Side-chain replacements in a nanobody against UPF0297 protein bpr_I2617

The target was the bacterial UPF0297 protein bpr_I2617.

Target sequence: MADQDLGNTQYFKVEVEPETGVKKVLSVVYDALLEKGYNPVNQIVGYIMSGDPTYITSHQGARSLIMKVERDELVEEMLTEYIKSNDWARK

Starting nanobody, numbered sequentially along the chain: QVQLQESGGGLVQAGGSLRLSCAVSGISISDAVMYWYRQAPGKQRELVAIILDERFIDYADSAKGRFTISRDNTKNTVYLQMDNLKPEDTAVYYCNAFLNLESYWGQGTQVTVSS

All structures and outcomes described here are computed predictions that have not been verified by measurement.

The first step was F98A. The binder's Phe98, in CDR3, lay against Ser27, Val28 and Asp31 on a target helix. In simulations of the complex, the variant was predicted to bind less favorably than the starting design, which was kept. Ala98 made no lasting contact, probably because a methyl group could not reach the surface that the ring had covered.

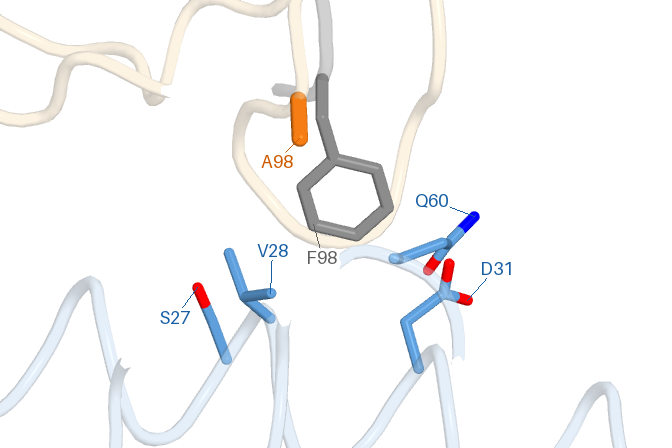
F98A beside target Ser27, Val28, Asp31 and Gln60, with the old side chain gray, the new one orange and target residues blue. The close-ups each come from a single predicted structure, whose polar contacts are dashed; the text counts only contacts that most of the models share.

Next came I50M in CDR2, where Ile50 touched the target's Gly61 and Leu65. Computationally, this binder bound unfavorably compared with the starting design. Met50 kept both contacts, while the binder's Phe98 left target Ser27 and picked up Glu35 and Gln60. The longer, more flexible side chain may have seated the binder differently.

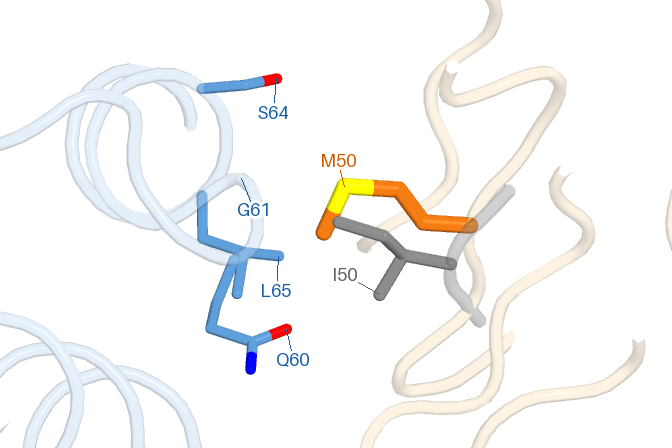
I50M with target Gln60, Gly61, Ser64 and Leu65.

The third step was R55K+D58H+F98M. In CDR2, Arg55 had no regular partner, and Asp58 hydrogen-bonded to target Ser64 and touched Lys68. Phe98 covered its helical patch. When these replacements were introduced, predicted binding held about level, and the starting design was retained. Lys55 stayed free, His58 kept the Ser64 bond and touched target Gly61 and Leu65, and Met98 preserved the ring's contacts. Target Gln60 passed from the binder's Tyr35 to its Tyr37 and Leu47. Gains and losses may have cancelled.

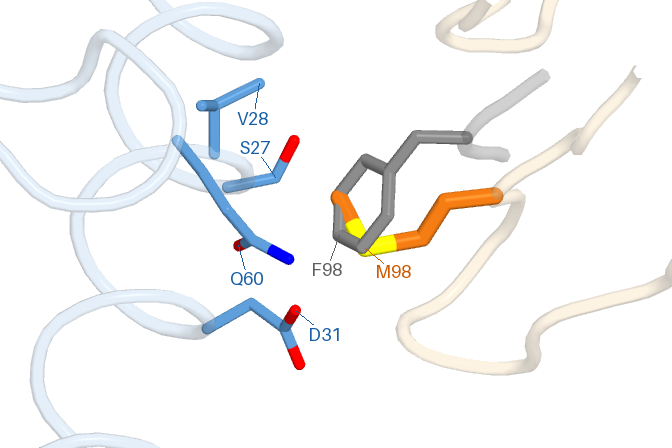
F98M with target Ser27, Val28, Asp31 and Gln60.

F56L changed a CDR2 ring that rested on the target's Gly21, Val25, Lys68 and Val69. In simulations, the variant was predicted to bind more favorably and became the best design so far. Leu56 kept only Gly21 and Lys68, but the binder's Ala32 gained a backbone hydrogen bond to target Lys24, its Val33 reached the same lysine, and its Leu47 met target Gln60. The benefit may have come from this resettling rather than from leucine itself.

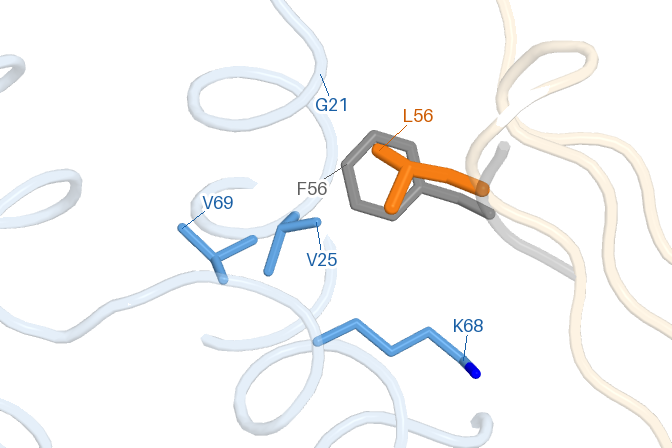
F56L with target Gly21, Val25, Lys68 and Val69.

A32D+D58Y followed. Ala32, in CDR1, had its backbone bond to target Lys24, and Asp58 now formed a salt bridge with target Lys68 besides its Ser64 bond. The computed binding was far weaker than that of the best design so far. Asp32 made a salt bridge with Lys24, but the backbone bonds to that lysine from binder residues 30, 32 and 52 disappeared. Tyr58 touched only Ser64. Either replacement could have been responsible.

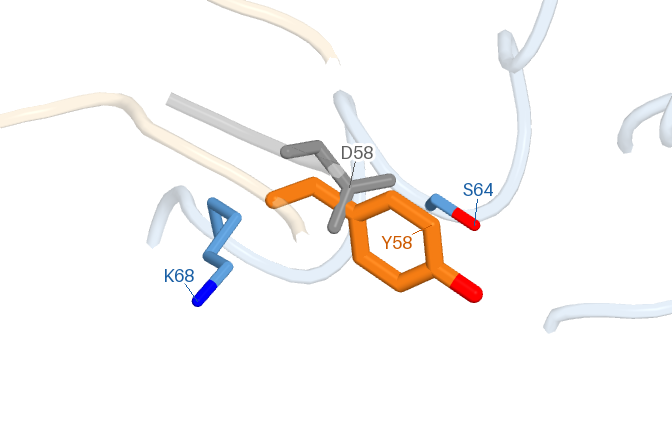
D58Y with target Ser64 and Lys68.

L99G+L101A shortened two CDR3 leucines. Leu99 had no persistent contact, while Leu101 leaned on the target's Ser27 and Tyr30. With both replacements introduced, predicted binding declined, and the pair was dropped. Neither new residue held on to the target, and the binder's Ala32 and Val33 lost target Lys24. Reduced nonpolar coverage, a looser loop or both may have contributed.

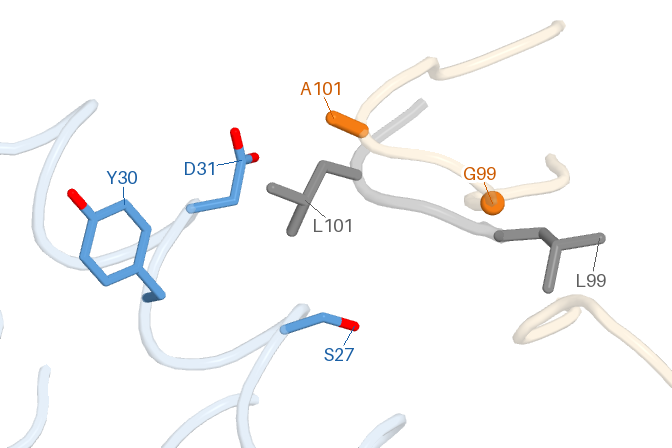
L101A and L99G with target Ser27, Tyr30 and Asp31.

The seventh step was L52I+I57L+D58V, all in CDR2. Leu52 touched the target's Lys24, Val25 and Leu65 and had a backbone bond to Lys24. Ile57 grazed target Lys68, and Asp58 bonded to Ser64 and Lys68. In the modelled complex, this variant was predicted to bind more favorably than the best design so far and replaced it. Ile52 kept the packing without the bond, Leu57 made a backbone hydrogen bond to Lys68, and Val58 nestled against Ser64, Leu65 and Lys68. Nonpolar packing on this helix may have made up for the lost polar bonds, though no single replacement could be credited.

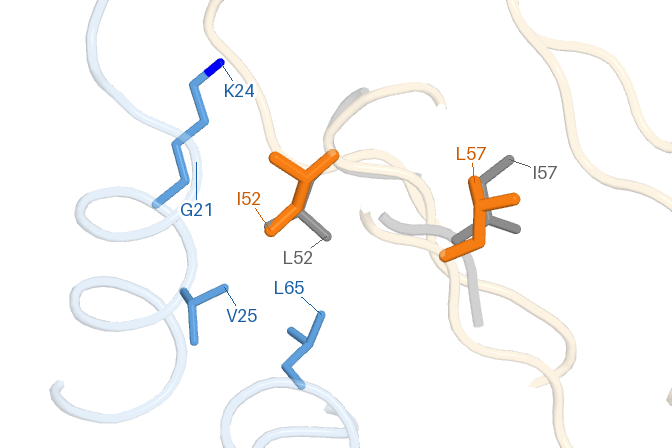
L52I and I57L with target Gly21, Lys24, Val25 and Leu65.

Y35N+I52Y+L57E came next. Tyr35, in CDR1, lay against target Gln60 and hydrogen-bonded to its backbone, while Ile52 and Leu57 had the contacts just described. Computationally, the variant fared far worse than the best design so far. No reliable binding arrangement emerged, so its contacts could not be read. A shortened side chain at 35, a bulky ring at 52 and a new charge at 57 were all possible causes.

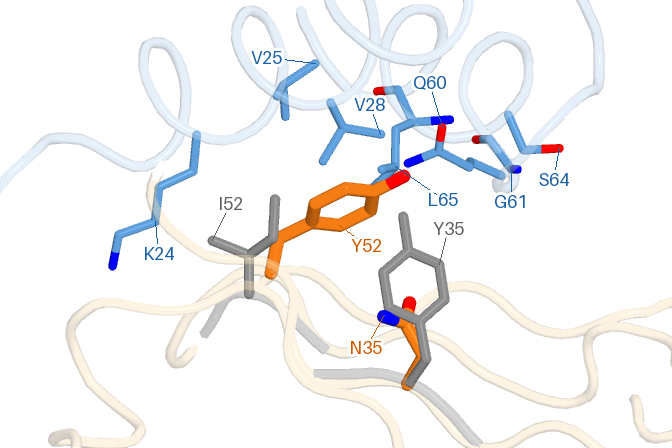
I52Y and Y35N laid onto the earlier design's pose, with target Lys24, Val25, Val28, Gln60, Gly61, Ser64 and Leu65.

L99G was then tried alone, at a CDR3 position that still had no regular target partner. When it was introduced, predicted binding fell sharply, and leucine was kept. Gly99 only brushed target Asp31. The binder's Phe98 and Leu101 both lost target Ser27, with Phe98 shifting toward target Ala32 and Glu35. Leu99 probably helped shape the loop that positioned its neighbors, a role that flexible glycine would fill poorly.

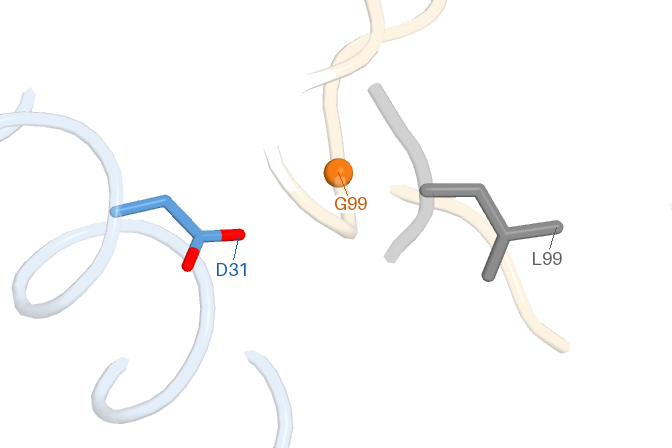
L99G near target Asp31, with the old binder laid onto the new pose.

Y35Q+L101K altered the tyrosine bonded to target Gln60 and the leucine resting on target Ser27 and Tyr30. In simulations, the variant was predicted to bind far less favorably than the best design so far. Gln35 scarcely reached Gln60, and Lys101 only skimmed target Asp31, without a salt bridge. Both flexible polar side chains apparently failed to replace the original packing, in unknown proportions.

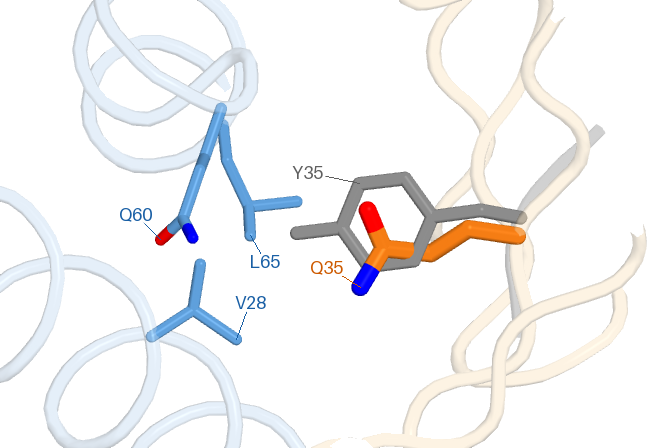
Y35Q with target Val28, Gln60 and Leu65.

In Y35R+F98M, the old residues were again the partner of target Gln60 and the ring over target Ser27, Val28 and Asp31. Computationally, this binder bound unfavorably compared with the best design so far. Met98 retained the ring's contacts, whereas Arg35 found no lasting partner, although the binder's Leu47 reached Gln60. Since methionine had been tolerated in the third step, the loss of Tyr35 was the likelier cause, but it was not isolated.

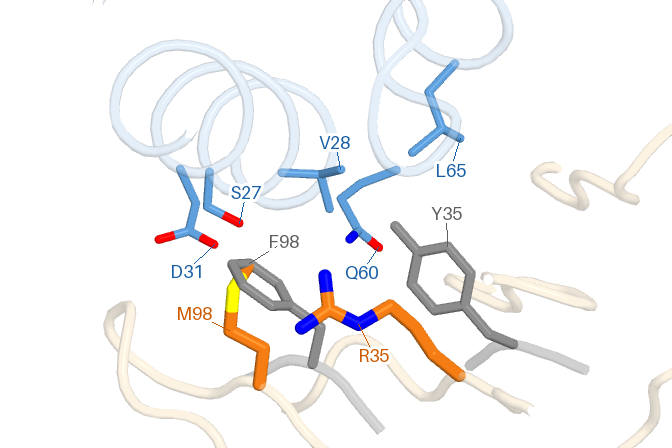
F98M and Y35R with target Ser27, Val28, Asp31, Gln60 and Leu65.

F98R put a positive charge in place of the same ring. With this replacement, predicted binding declined steeply, and phenylalanine stayed. Arg98 formed salt bridges with target Asp31 and Glu35 and a hydrogen bond to Gln60, but left Ser27 and Val28. The binder's Leu101 also lost Ser27. Surface salt bridges compete with water, and these probably could not repay the lost nonpolar contact.

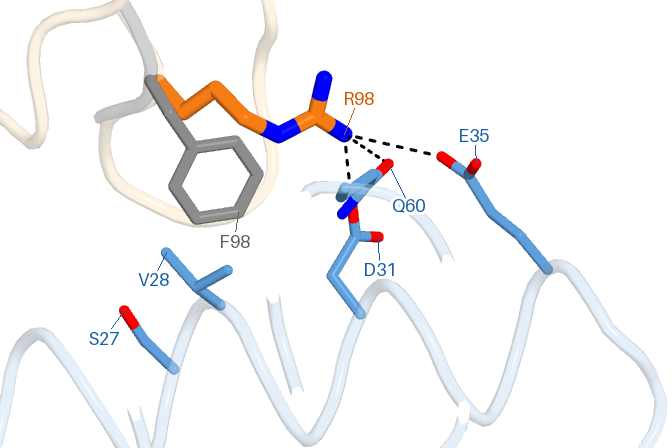
F98R with target Ser27, Val28, Asp31, Glu35 and Gln60.

L56F+L57I restored two starting residues in CDR2. By now Leu56 touched only target Gly21, and Leu57 had its backbone bond to target Lys68. From simulations of the complex, the variant was expected to bind more favorably, and it became the best design so far. Phe56 spanned Gly21, Val25, Lys68 and Val69, and Ile57 kept the bond. The binder's Arg55 gained a hydrogen bond to the Lys68 backbone and a salt bridge with target Glu73. Because leucine had been favored at 56 earlier, the preference there may have depended on residues 52 and 58, or the gain may have come from Ile57.

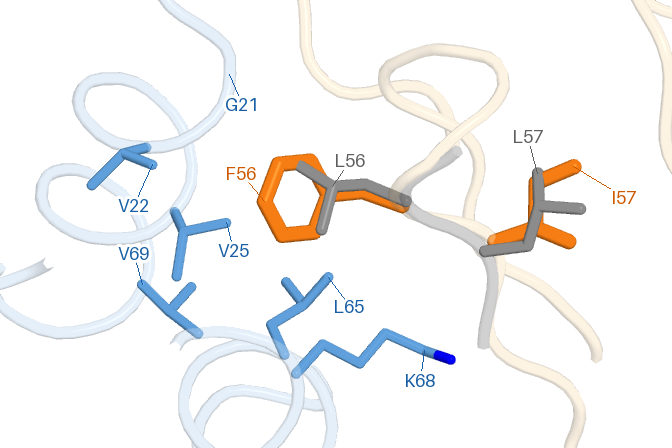
L56F and L57I with target Gly21, Val22, Val25, Leu65, Lys68 and Val69.

F98T placed a small, branched residue where the ring met target Ser27, Val28 and Asp31. Its computed binding was far poorer than that of the best design so far. Thr98 made no sustained contact, the binder's Tyr35 lost target Gln60, and its Leu101 lost Ser27. Like alanine, threonine was probably too short for this patch.

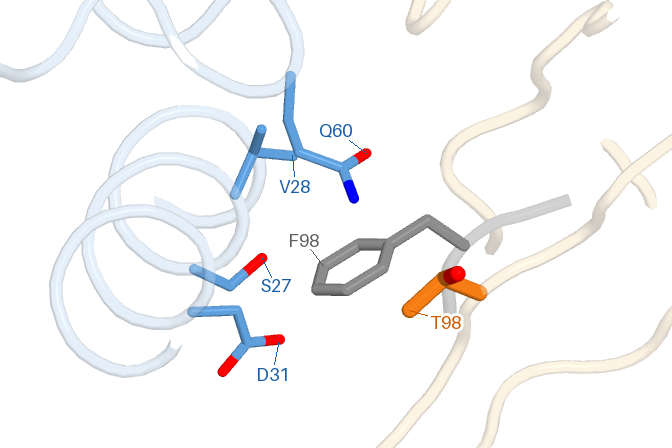
F98T with target Ser27, Val28, Asp31 and Gln60.

S30Q changed a CDR1 residue whose backbone hydrogen-bonded to target Lys24. When it was introduced, predicted binding held steady, and serine was retained. Gln30 made the same bond, as might be expected of a contact that did not use the side chain.

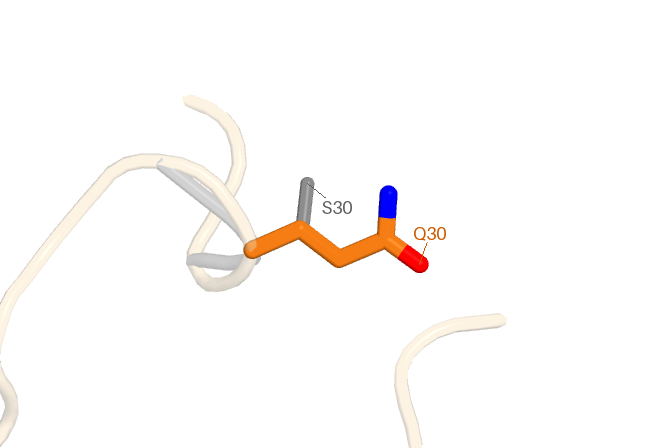
S30Q, with no target residue close enough to be drawn.

Then came D31N+I52T+L101F. The binder's Asp31, in CDR1, lightly touched target Lys24, its Ile52 lay on target Lys24 and Val25, and its Leu101 on target Ser27 and Tyr30. In simulations, the variant was predicted to bind far less favorably than the best design so far. It had no dependable pose, so the contacts offered no explanation.

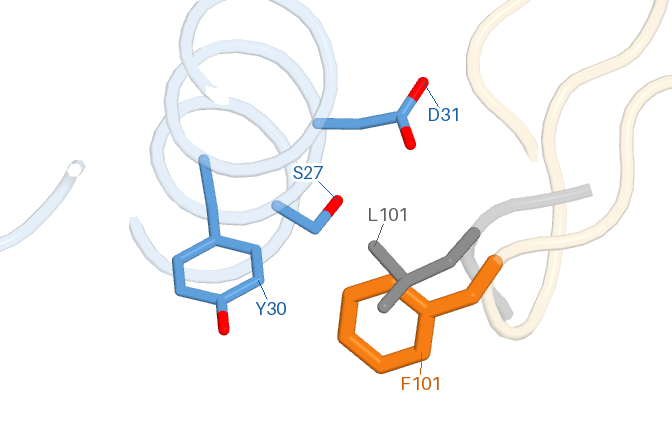
L101F laid onto the earlier design's pose, with target Ser27, Tyr30 and Asp31.

The overall best was the design from the L56F+L57I step. It differed from the start only by L52I+D58V, had a confidently modelled interface and was predicted to bind far better.

Final sequence: QVQLQESGGGLVQAGGSLRLSCAVSGISISDAVMYWYRQAPGKQRELVAIIIDERFIVYADSAKGRFTISRDNTKNTVYLQMDNLKPEDTAVYYCNAFLNLESYWGQGTQVTVSS

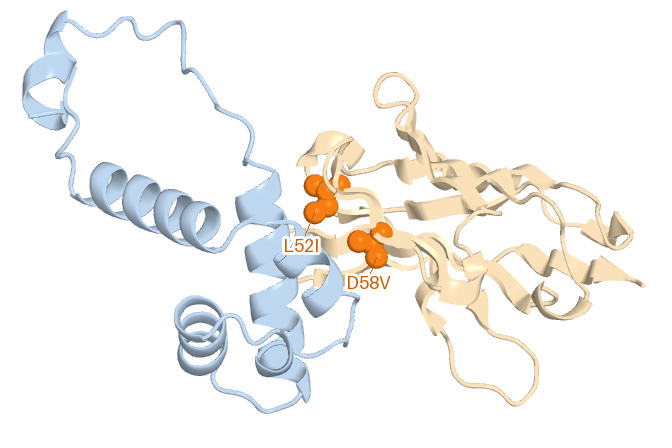
The whole final complex, with the target pale blue, the binder pale orange and side chains that differ from the start as orange spheres.

Against this target, the predictions favored nonpolar coverage of two helices, edged by hydrogen bonds. Binder position 98 needed a large hydrophobic side chain over target Ser27, Val28 and Asp31, with phenylalanine retained and methionine apparently tolerated. Leu101 extended that patch to target Tyr30, and Leu99 seemed to support the loop. In CDR2, the favored set was Ile50 on target Gly61 and Leu65, Ile52 on Lys24 and Val25, and Val58 on Ser64, Leu65 and Lys68, with Phe56 reaching Val25 and Val69 in that setting. The binder's Val33 covered target Lys24 and Val28, its Tyr35 held Gln60, and its Arg55 paired with Glu73. Binder positions 30 and 57 bonded through their backbones and appeared less demanding.

The predictions disfavored short or charged residues at binder position 98, glycine at 99 and methionine at 50. Every variant that replaced Tyr35 or Leu101, or put a polar residue at 52, was also predicted to bind worse, though always alongside other replacements. New salt bridges were not favored where they came at the cost of nonpolar packing or backbone hydrogen bonds.